# Fitting a minibinder to the edge of an MCpol domain

The surface this binder covered in its modelled complex had two parts: an exposed β-strand near the target's C-terminus, and a neighbouring loop leading into a short helix. The target was an MCpol domain-containing protein from Pseudoalteromonas, and the binder was an 81-residue miniprotein.

Target sequence: MYIVFDGDEIGKQLEKLIFSDCLEQAASYSALIAMELQQIREHLIASGCEVVFCGGDSILVKASSDFIVSPELLSKNGITWSVGVGEKPSDAALALKKAKAFGRNRVEIFGVE

Starting binder: MDFVTSYTRGSASITVEVKDGRLRLEVKAGDKVNVFSRRFTNDDAEKLRKLLRFLLGLLKDYRSYDEQRRKARDFFEEVLQ

Here is the predicted structure of the unmutated complex.
Amino acid sequence: MYIVFDGDEIGKQLEKLIFSDCLEQAASYSALIAMELQQIREHLIASGCEVVFCGGDSILVKASSDFIVSPELLSKNGITWSVGVGEKPSDAALALKKAKAFGRNRVEIFGVE
Amino acid sequence: MDFVTSYTRGSASITVEVKDGRLRLEVKAGDKVNVFSRRFTNDDAEKLRKLLRFLLGLLKDYRSYDEQRRKARDFFEEVLQ
Repeated sequence: MYIVFDGDEIGKQLEKLIFSDCLEQAASYSALIAMELQQIREHLIASGCEVVFCGGDSILVKASSDFIVSPELLSKNGITWSVGVGEKPSDAALALKKAKAFGRNRVEIFGVE
Repeated sequence: MDFVTSYTRGSASITVEVKDGRLRLEVKAGDKVNVFSRRFTNDDAEKLRKLLRFLLGLLKDYRSYDEQRRKARDFFEEVLQ
């Protein structure tokens, strides 16, 4: 199965800091996002997941069918993540769209019929 | 901690939500809905993992709303109590 993580409103928060001329805070926030993404990546690799891509504020992995997204990955240091899970990458992407539409900071899992 | 996971297959869904110190499990199929709820603390984190693993197992063997609801209720009462 495939799992995609996407950082919630990352661009919006950076834009807000830039328009307020808070460049030091914007740089610190960007560094924090990168650190959180790397921690998610390391956890997923340690759990046996195969990374398909990782960059910016997103990561897509291939995982075994018995892998469980740990609640601790979704909220840390004021950053939240939306997660989509599906049999195919496209199913995971659609599930991610639902997670964002339904309030972010949540996991949506699409099963096969 | 706040946490939501929802599994959807066709018109059926199972949702696990932890919010404001409560664990809520919703089992839905079309217009049929049943909700189980209990108090949840940080000491219950391993029980949450067991529940999520159980729900993943239900994804593979989904048969009917009544069977799903019964299995979820039994798991909720037996493991999470």

The binder's first strand paired with target Val107, Ile109 and Gly111 through backbone hydrogen bonds. Its first helix lay against target Ile68 and Pro71, with binder Arg49 forming a salt bridge to target Glu72.

All structures and binding effects here were computed, not measured. Each mutant was made from the working design, the best so far, and compared with it.

## Leu48 to Lys, Arg53 to Lys

Against the target, the Lys48/Lys53 mutant was predicted to perform far worse than the starting design. No reliable pose emerged. Leu48 had rested on target Pro71, a nonpolar ring that may be a poor partner for a charge, while Arg53 had only grazed target Ile68.

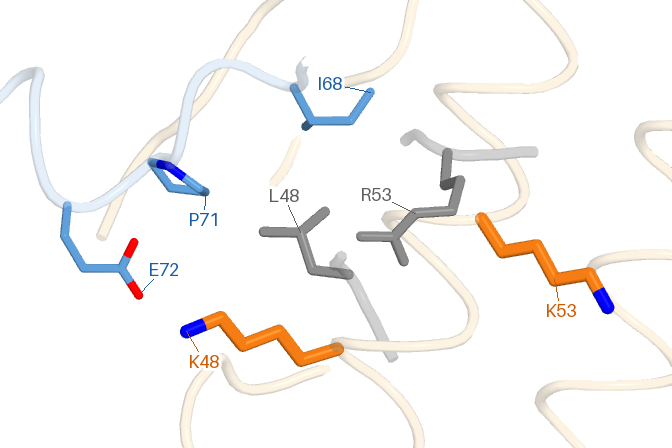
Leu48 to Lys and Arg53 to Lys on the earlier pose near target Ile68, Pro71 and Glu72, with old side chains gray, new ones orange and target residues blue. Here and below, any dashes link polar atoms that lie close in one sampled model; the description keeps to bonds found in a majority of the models.

## Ser6 to Thr, Ala45 to Leu

With Ser6 to Thr and Ala45 to Leu, the modelled interaction was reinforced. Thr6 kept the strand pairing and added a hydrogen bond to target Arg106. Leu45 reached target Pro71, where alanine had made no lasting contact. Either could have helped, and both entered the working design.

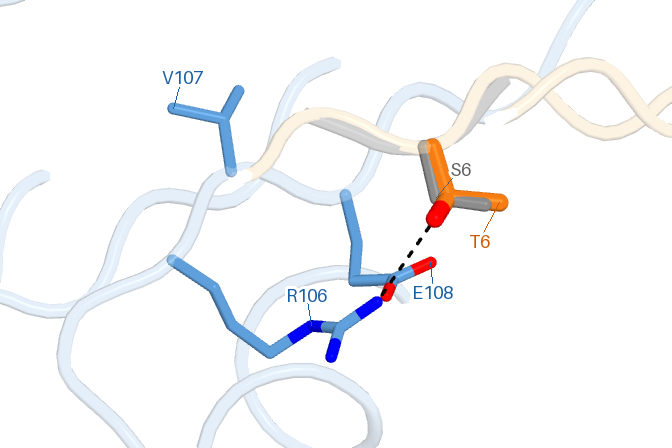
Ser6 to Thr beside target Arg106, Val107 and Glu108.

## Arg9 to Tyr, Lys60 to Ala

By the model's reckoning, the Tyr9/Ala60 mutant was a far weaker binder, with no dependable pose. Arg9 had lain against target Val112 and hydrogen-bonded to its backbone, whereas Lys60 merely brushed target Ser65. That makes Arg9 the likelier loss.

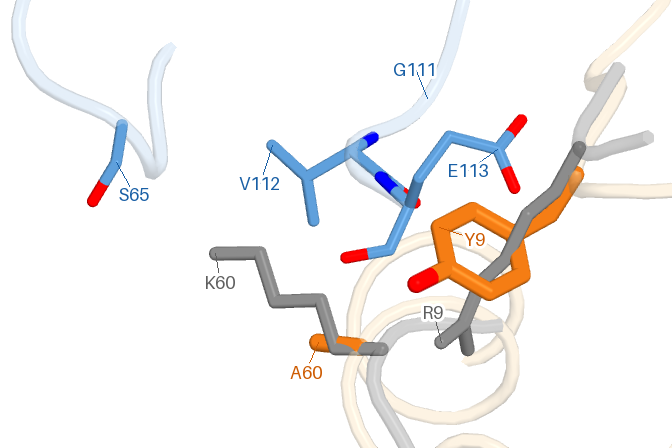
Arg9 to Tyr and Lys60 to Ala on the earlier pose, near target Ser65, Val112 and Glu113.

## Phe3 to Leu, Leu52 to Met

Phe3 to Leu with Leu52 to Met is worth a look, because it impaired predicted binding. Leu3 kept target Pro71 but traded Leu74 for Glu72, and Met52 moved from target Ile68 to Pro71. The binder shifted, losing Val4's backbone bond to target Val107. New contacts elsewhere apparently did not compensate.

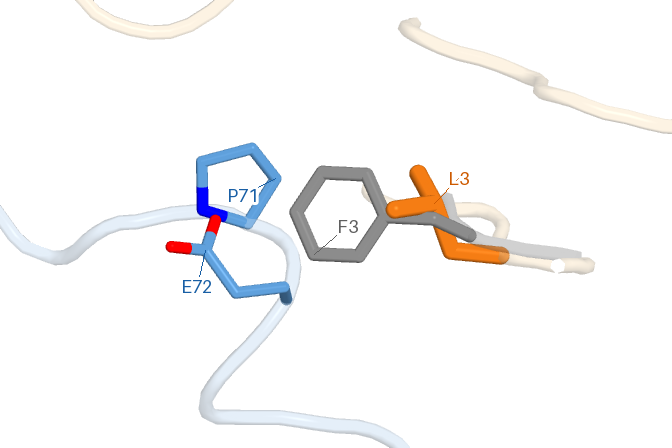
Phe3 to Leu near target Pro71 and Glu72, with the old binder laid onto the new pose.

## Leu45 to Lys, Arg53 to Leu, Leu56 to Phe

The Lys45, Leu53 and Phe56 mutations severely compromised predicted affinity, leaving no trustworthy pose. A charge replaced the leucine on target Pro71, and a bulky ring replaced the one on target Ile68. Neither effect could be separated from losing Arg53.

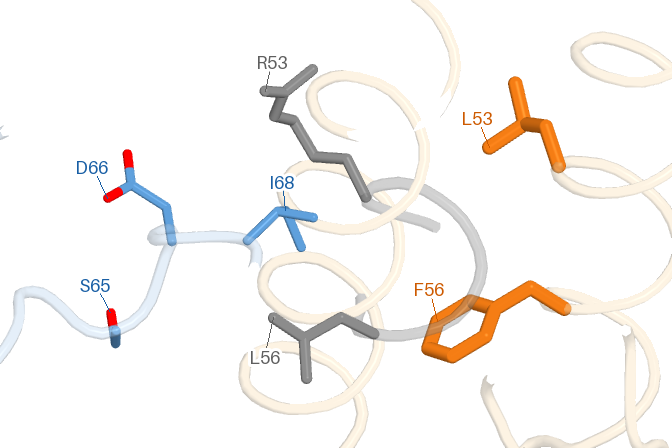
Leu56 to Phe and Arg53 to Leu on the earlier pose, near target Ser65, Asp66 and Ile68.

## Phe3 to Met, Leu56 to Gln

The Met3/Gln56 mutant performed better in the model than the working design. Gln56 still touched target Ile68, and its amide hydrogen-bonded to the backbone of target Ser65 and Phe67, which leucine's side chain cannot do. That plausibly outweighed Met3 losing target Leu74 and Leu45 leaving target Pro71. Both mutations were kept.

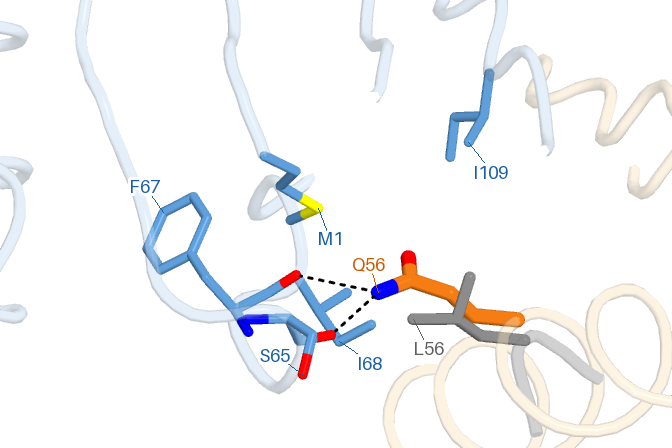
Leu56 to Gln with target Ser65, Phe67 and Ile68.

## Thr5 to Gln, Arg49 to Lys

After Thr5 to Gln and Arg49 to Lys, the computed interaction was essentially undisturbed. The longer Gln5 touched target Ile109 as well as Val107, and Lys49 preserved the salt bridge to target Glu72, but Thr8 lost contact with target Phe110. The working design stayed as it was.

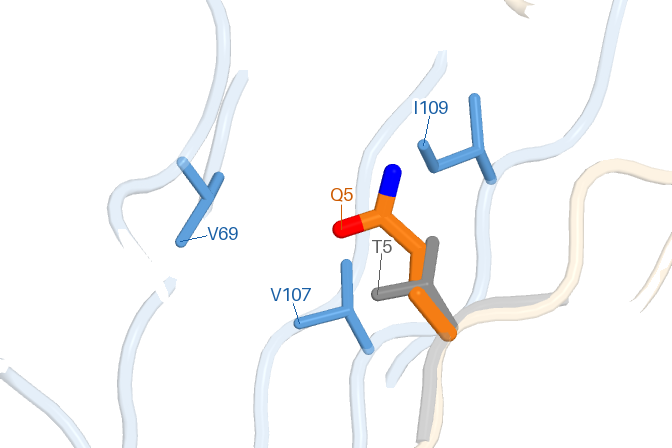
Thr5 to Gln near target Val69, Val107 and Ile109.

## Thr6 to Arg, Arg9 to Lys, Arg53 to Ile

The model judged the Arg6/Lys9/Ile53 mutant a weaker binder. Arg6 gave up threonine's hydrogen bond to target Arg106 and brought a positive charge close to both that residue and target Lys98, probably causing repulsion. Lys9 kept the bond to target Val112, but Ile53 lost one that Arg53 had by now formed with the backbone of target Asp66.

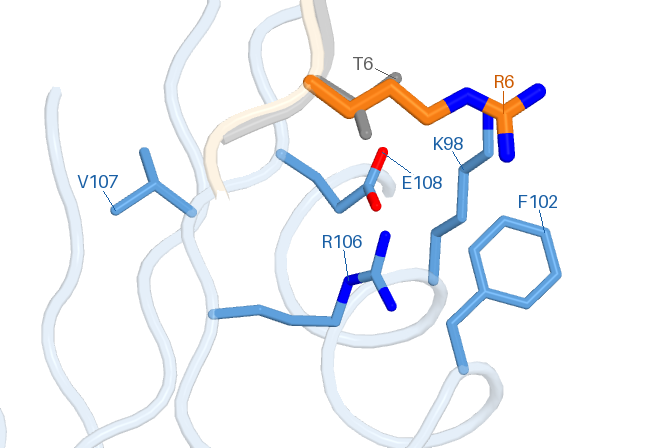
Thr6 to Arg among target Lys98, Phe102, Arg106 and Glu108.

## Tyr7 to Ala, Leu52 to Ile, Arg53 to Leu

The Ala7/Ile52/Leu53 combination merits a look because it greatly impaired predicted binding. Ala7 still touched target Ile109, though with much less side chain to offer. Ile52 lost target Pro71, and Leu53 could not hydrogen-bond to target Asp66. These losses may have added up.

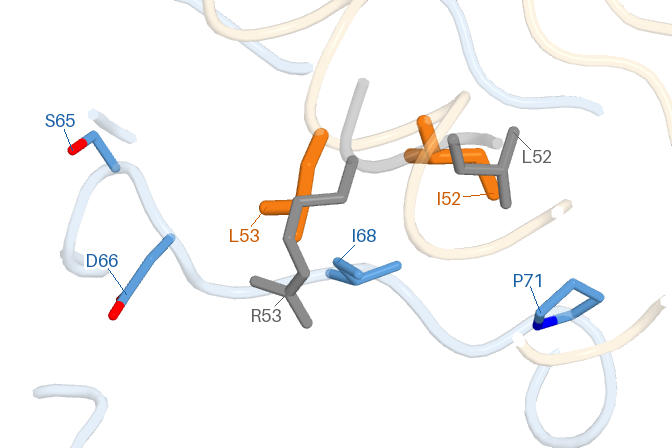
Arg53 to Leu and Leu52 to Ile near target Asp66, Ile68 and Pro71.

## Phe54 to Leu

The Phe54 to Leu mutation compromised predicted affinity. Neither residue made steady contact with the target, so the contacts don't explain it. The ring may have supported the binder's own fold.

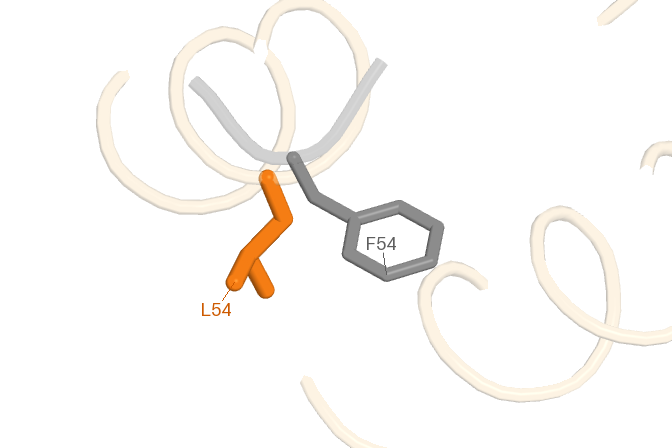
Phe54 to Leu, with no target residue close enough to draw.

## Met3 to Tyr, Arg53 to Leu

Against the target, the Tyr3/Leu53 mutant was predicted to perform worse than the working design. Tyr3 added target Leu74 to its Pro71 contact. However, Leu53 again lacked the bond to target Asp66, and Gln56 lost its bond to target Phe67. A looser hold on that loop may have been the cost.

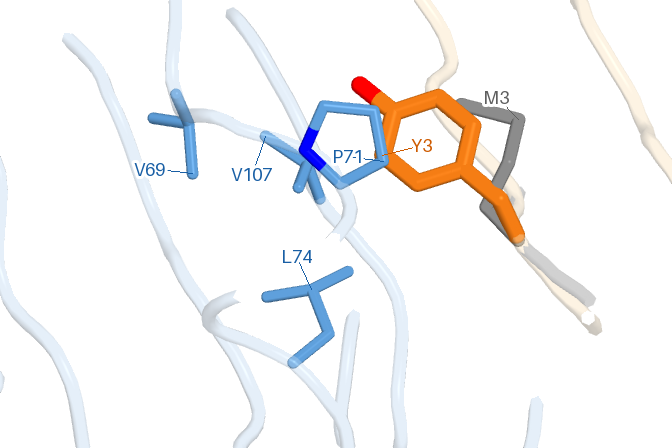
Met3 to Tyr near target Pro71, Leu74 and Val107.

## Arg9 to Lys, Arg49 to Met, Arg53 to Glu

With Lys9, Met49 and Glu53, the modelled interaction was badly undermined, and no credible pose remained. Methionine could not replace the salt bridge to target Glu72, and Glu53 put an acid where arginine had bonded to target Asp66. Both seem unsuited to this acidic stretch.

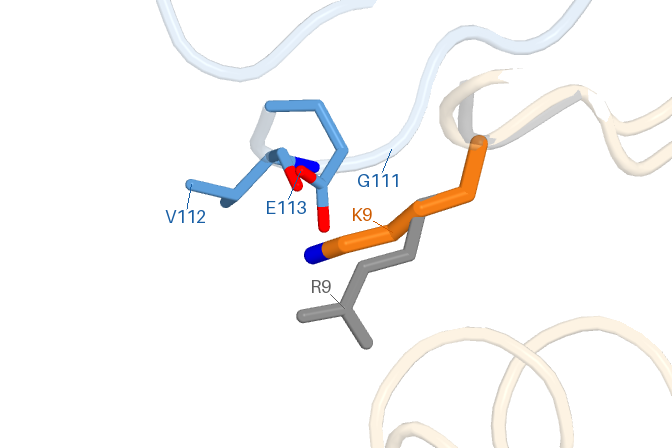
Arg9 to Lys on the earlier pose, beside target Gly111, Val112 and Glu113.

## Tyr7 to Phe, Arg9 to Ala

By the model's reckoning, the Phe7/Ala9 mutant was a weaker binder. Phe7 sat on target Ile109 as tyrosine had. Ala9 lost the hydrogen bond to target Val112 and the contact with Glu113, suggesting that the target's tail needs a long polar partner.

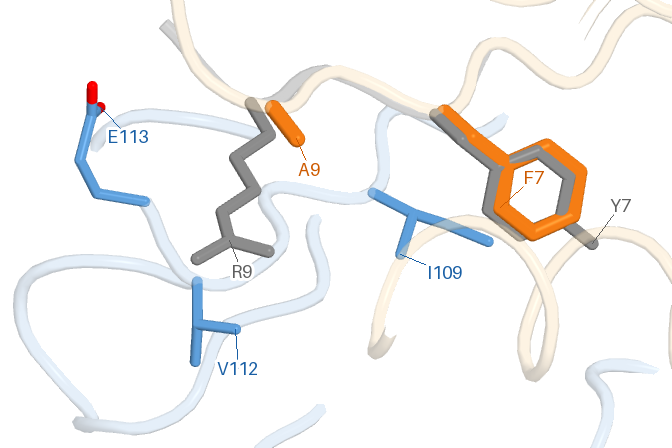
Arg9 to Ala and Tyr7 to Phe near target Ile109, Val112 and Glu113.

## Thr6 to Ile, Leu45 to Arg, Arg49 to Ile

The Ile6/Arg45/Ile49 set is worth examining because it sharply impaired predicted binding. The model found no convincing pose. The isoleucines removed the hydroxyl serving target Arg106 and the charge serving target Glu72. Arg45, replacing a leucine that just brushed Glu72, was evidently no rescue.

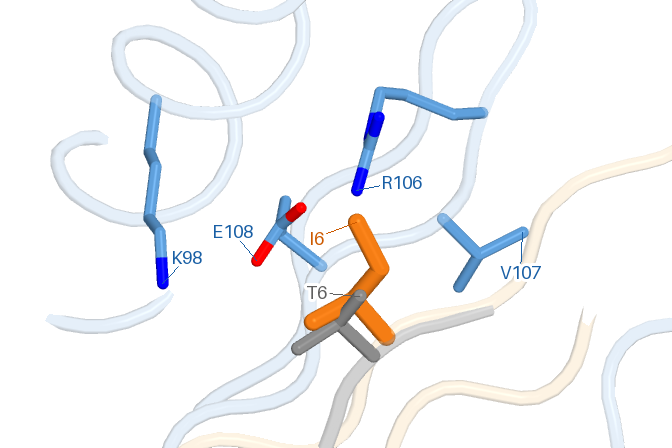
Thr6 to Ile on the earlier pose, near target Lys98, Arg106 and Glu108.

## Thr6 to His, Lys60 to Thr

The His6 and Thr60 mutations heavily compromised predicted affinity. His6 leaned on target Arg106 without hydrogen-bonding to it. The binder shifted, breaking backbone bonds from position 6 to target Ile109 and from Val4 to target Val107. Thr60 lost only a glancing touch on target Ser65, so histidine is the likelier cause.

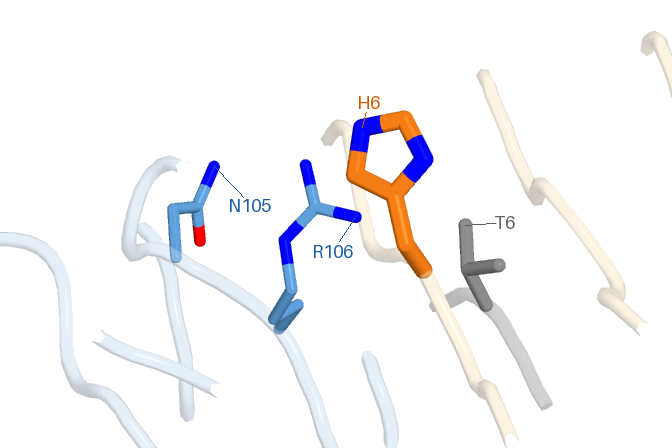
Thr6 to His near target Asn105 and Arg106, with the old binder laid onto the new pose.

## Thr6 to Ser, Tyr7 to Ile, Arg49 to Leu

The Ser6/Ile7/Leu49 mutant performed far worse in the model, yielding no reliable pose. Serine had paired with the target strand in the starting design, so suspicion falls more on losing the ring over target Ile109 and the salt bridge to target Glu72.

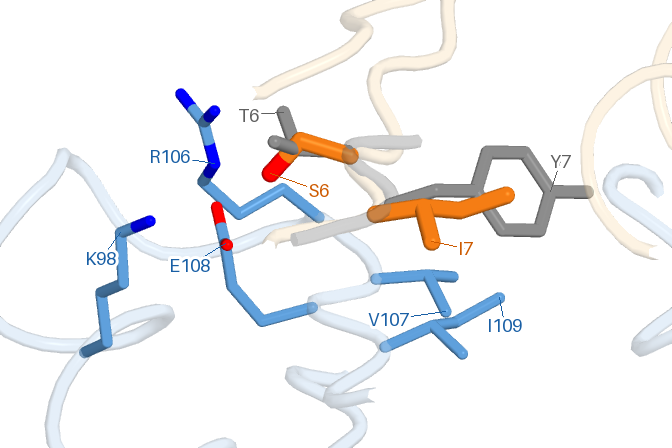
Thr6 to Ser and Tyr7 to Ile on the earlier pose, near target Arg106, Val107 and Ile109.

## Arg49 to Lys

Due to Arg49 to Lys alone, the predicted interaction was reinforced. The salt bridge to target Glu72 persisted, and Thr8 lost contact with target Phe110, so the contacts don't account for the gain. Lys49 joined the working design.

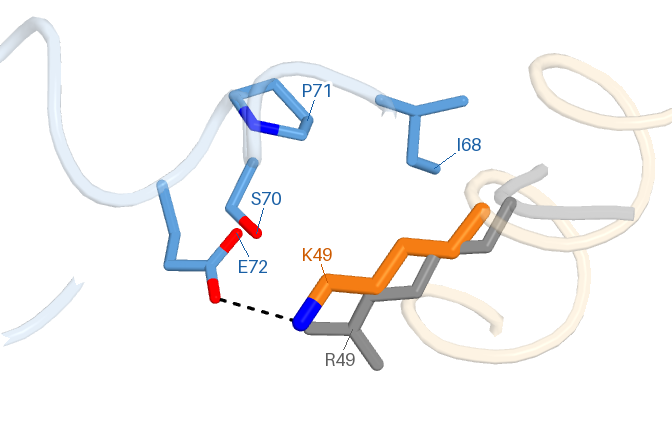
Arg49 to Lys near target Ile68, Pro71 and Glu72.

## Val4 to Asp

The model rated the Val4 to Asp mutant a far weaker binder. Valine had rested against target Arg106 and paired with Val107. Aspartate might have seemed a match for that arginine, but the binder adopted a different pose, with Asp4's backbone bonded to target Asn105. Aspartate's poor fit in β-strands may be responsible.

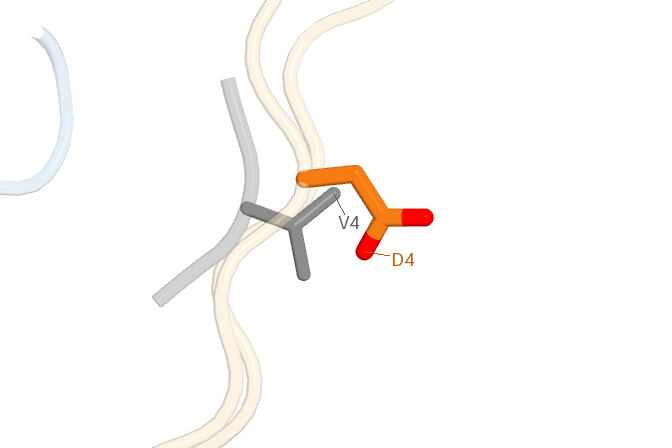
Val4 to Asp, with the old binder laid onto the new pose and no target residue close enough to draw.

## Met3 to Phe, Thr5 to Gln, Leu23 to Ile

The Phe3/Gln5/Ile23 combination is worth a look, because it improved predicted binding. Phe3 spread beyond target Pro71 to Leu74 and Val107, and Gln5 again added target Ile109. Ile23 made no steady target contact. Binder Leu45, Leu48 and Lys49 also closed on Pro71, suggesting snugger packing, though no single mutation can be credited. All three were kept.

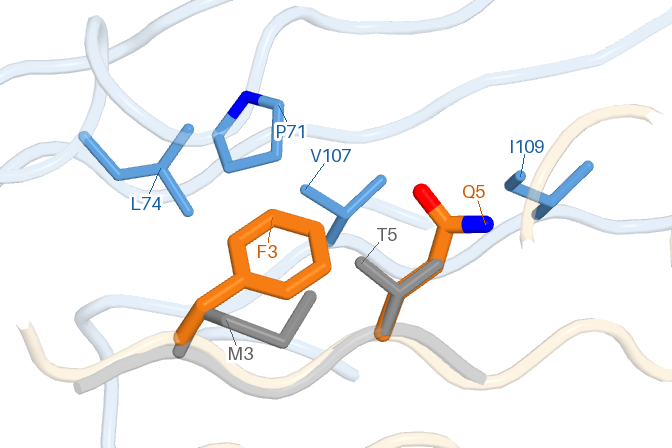
Met3 to Phe and Thr5 to Gln against target Pro71, Leu74, Val107 and Ile109.

## What this target wants

That last mutant was the best overall, with a confidently modelled interface and far better predicted binding than the start. It differed from the starting design by Gln5, Thr6, Ile23, Leu45, Lys49 and Gln56.

Final binder: MDFVQTYTRGSASITVEVKDGRIRLEVKAGDKVNVFSRRFTNDDLEKLKKLLRFLQGLLKDYRSYDEQRRKARDFFEEVLQ

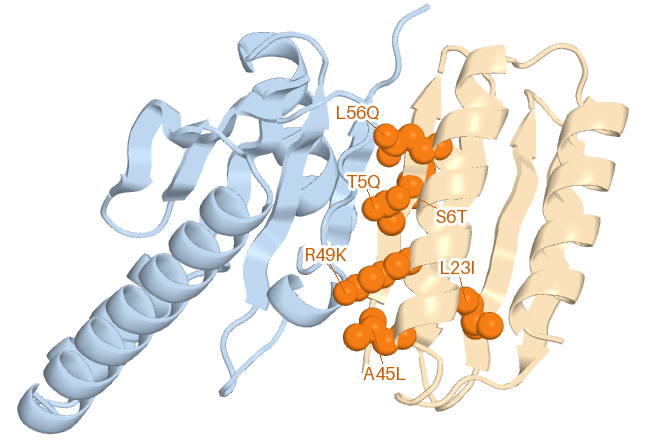
The final complex, with the target pale blue, the binder pale orange and side chains that differ from the start as orange spheres.

The predictions favor a binder strand paired with target Val107, Ile109 and Gly111. Along it, they favor valine at 4, a small hydroxyl-bearing threonine at 6 for target Arg106, a ring at 7 over target Ile109, and arginine at 9 for the target's tail. Binder Thr8 adds a hydrogen bond to target Lys98.

Around target Pro71, they favor nonpolar side chains: binder Phe3, Leu45, Leu48 and Leu52. The nearby polar sites appear to want a positive charge at 49, preferably lysine, for target Glu72, with Arg53 and Gln56 facing the target's Ser65 to Ile68 loop.

They disfavor aspartate at 4 and trimming Phe54 to leucine, both tested alone. On evidence from combined mutations, they also argue against bulky or positive residues at 6, charges at 45 or 48, an uncharged residue at 49, and replacing Arg9 or Arg53.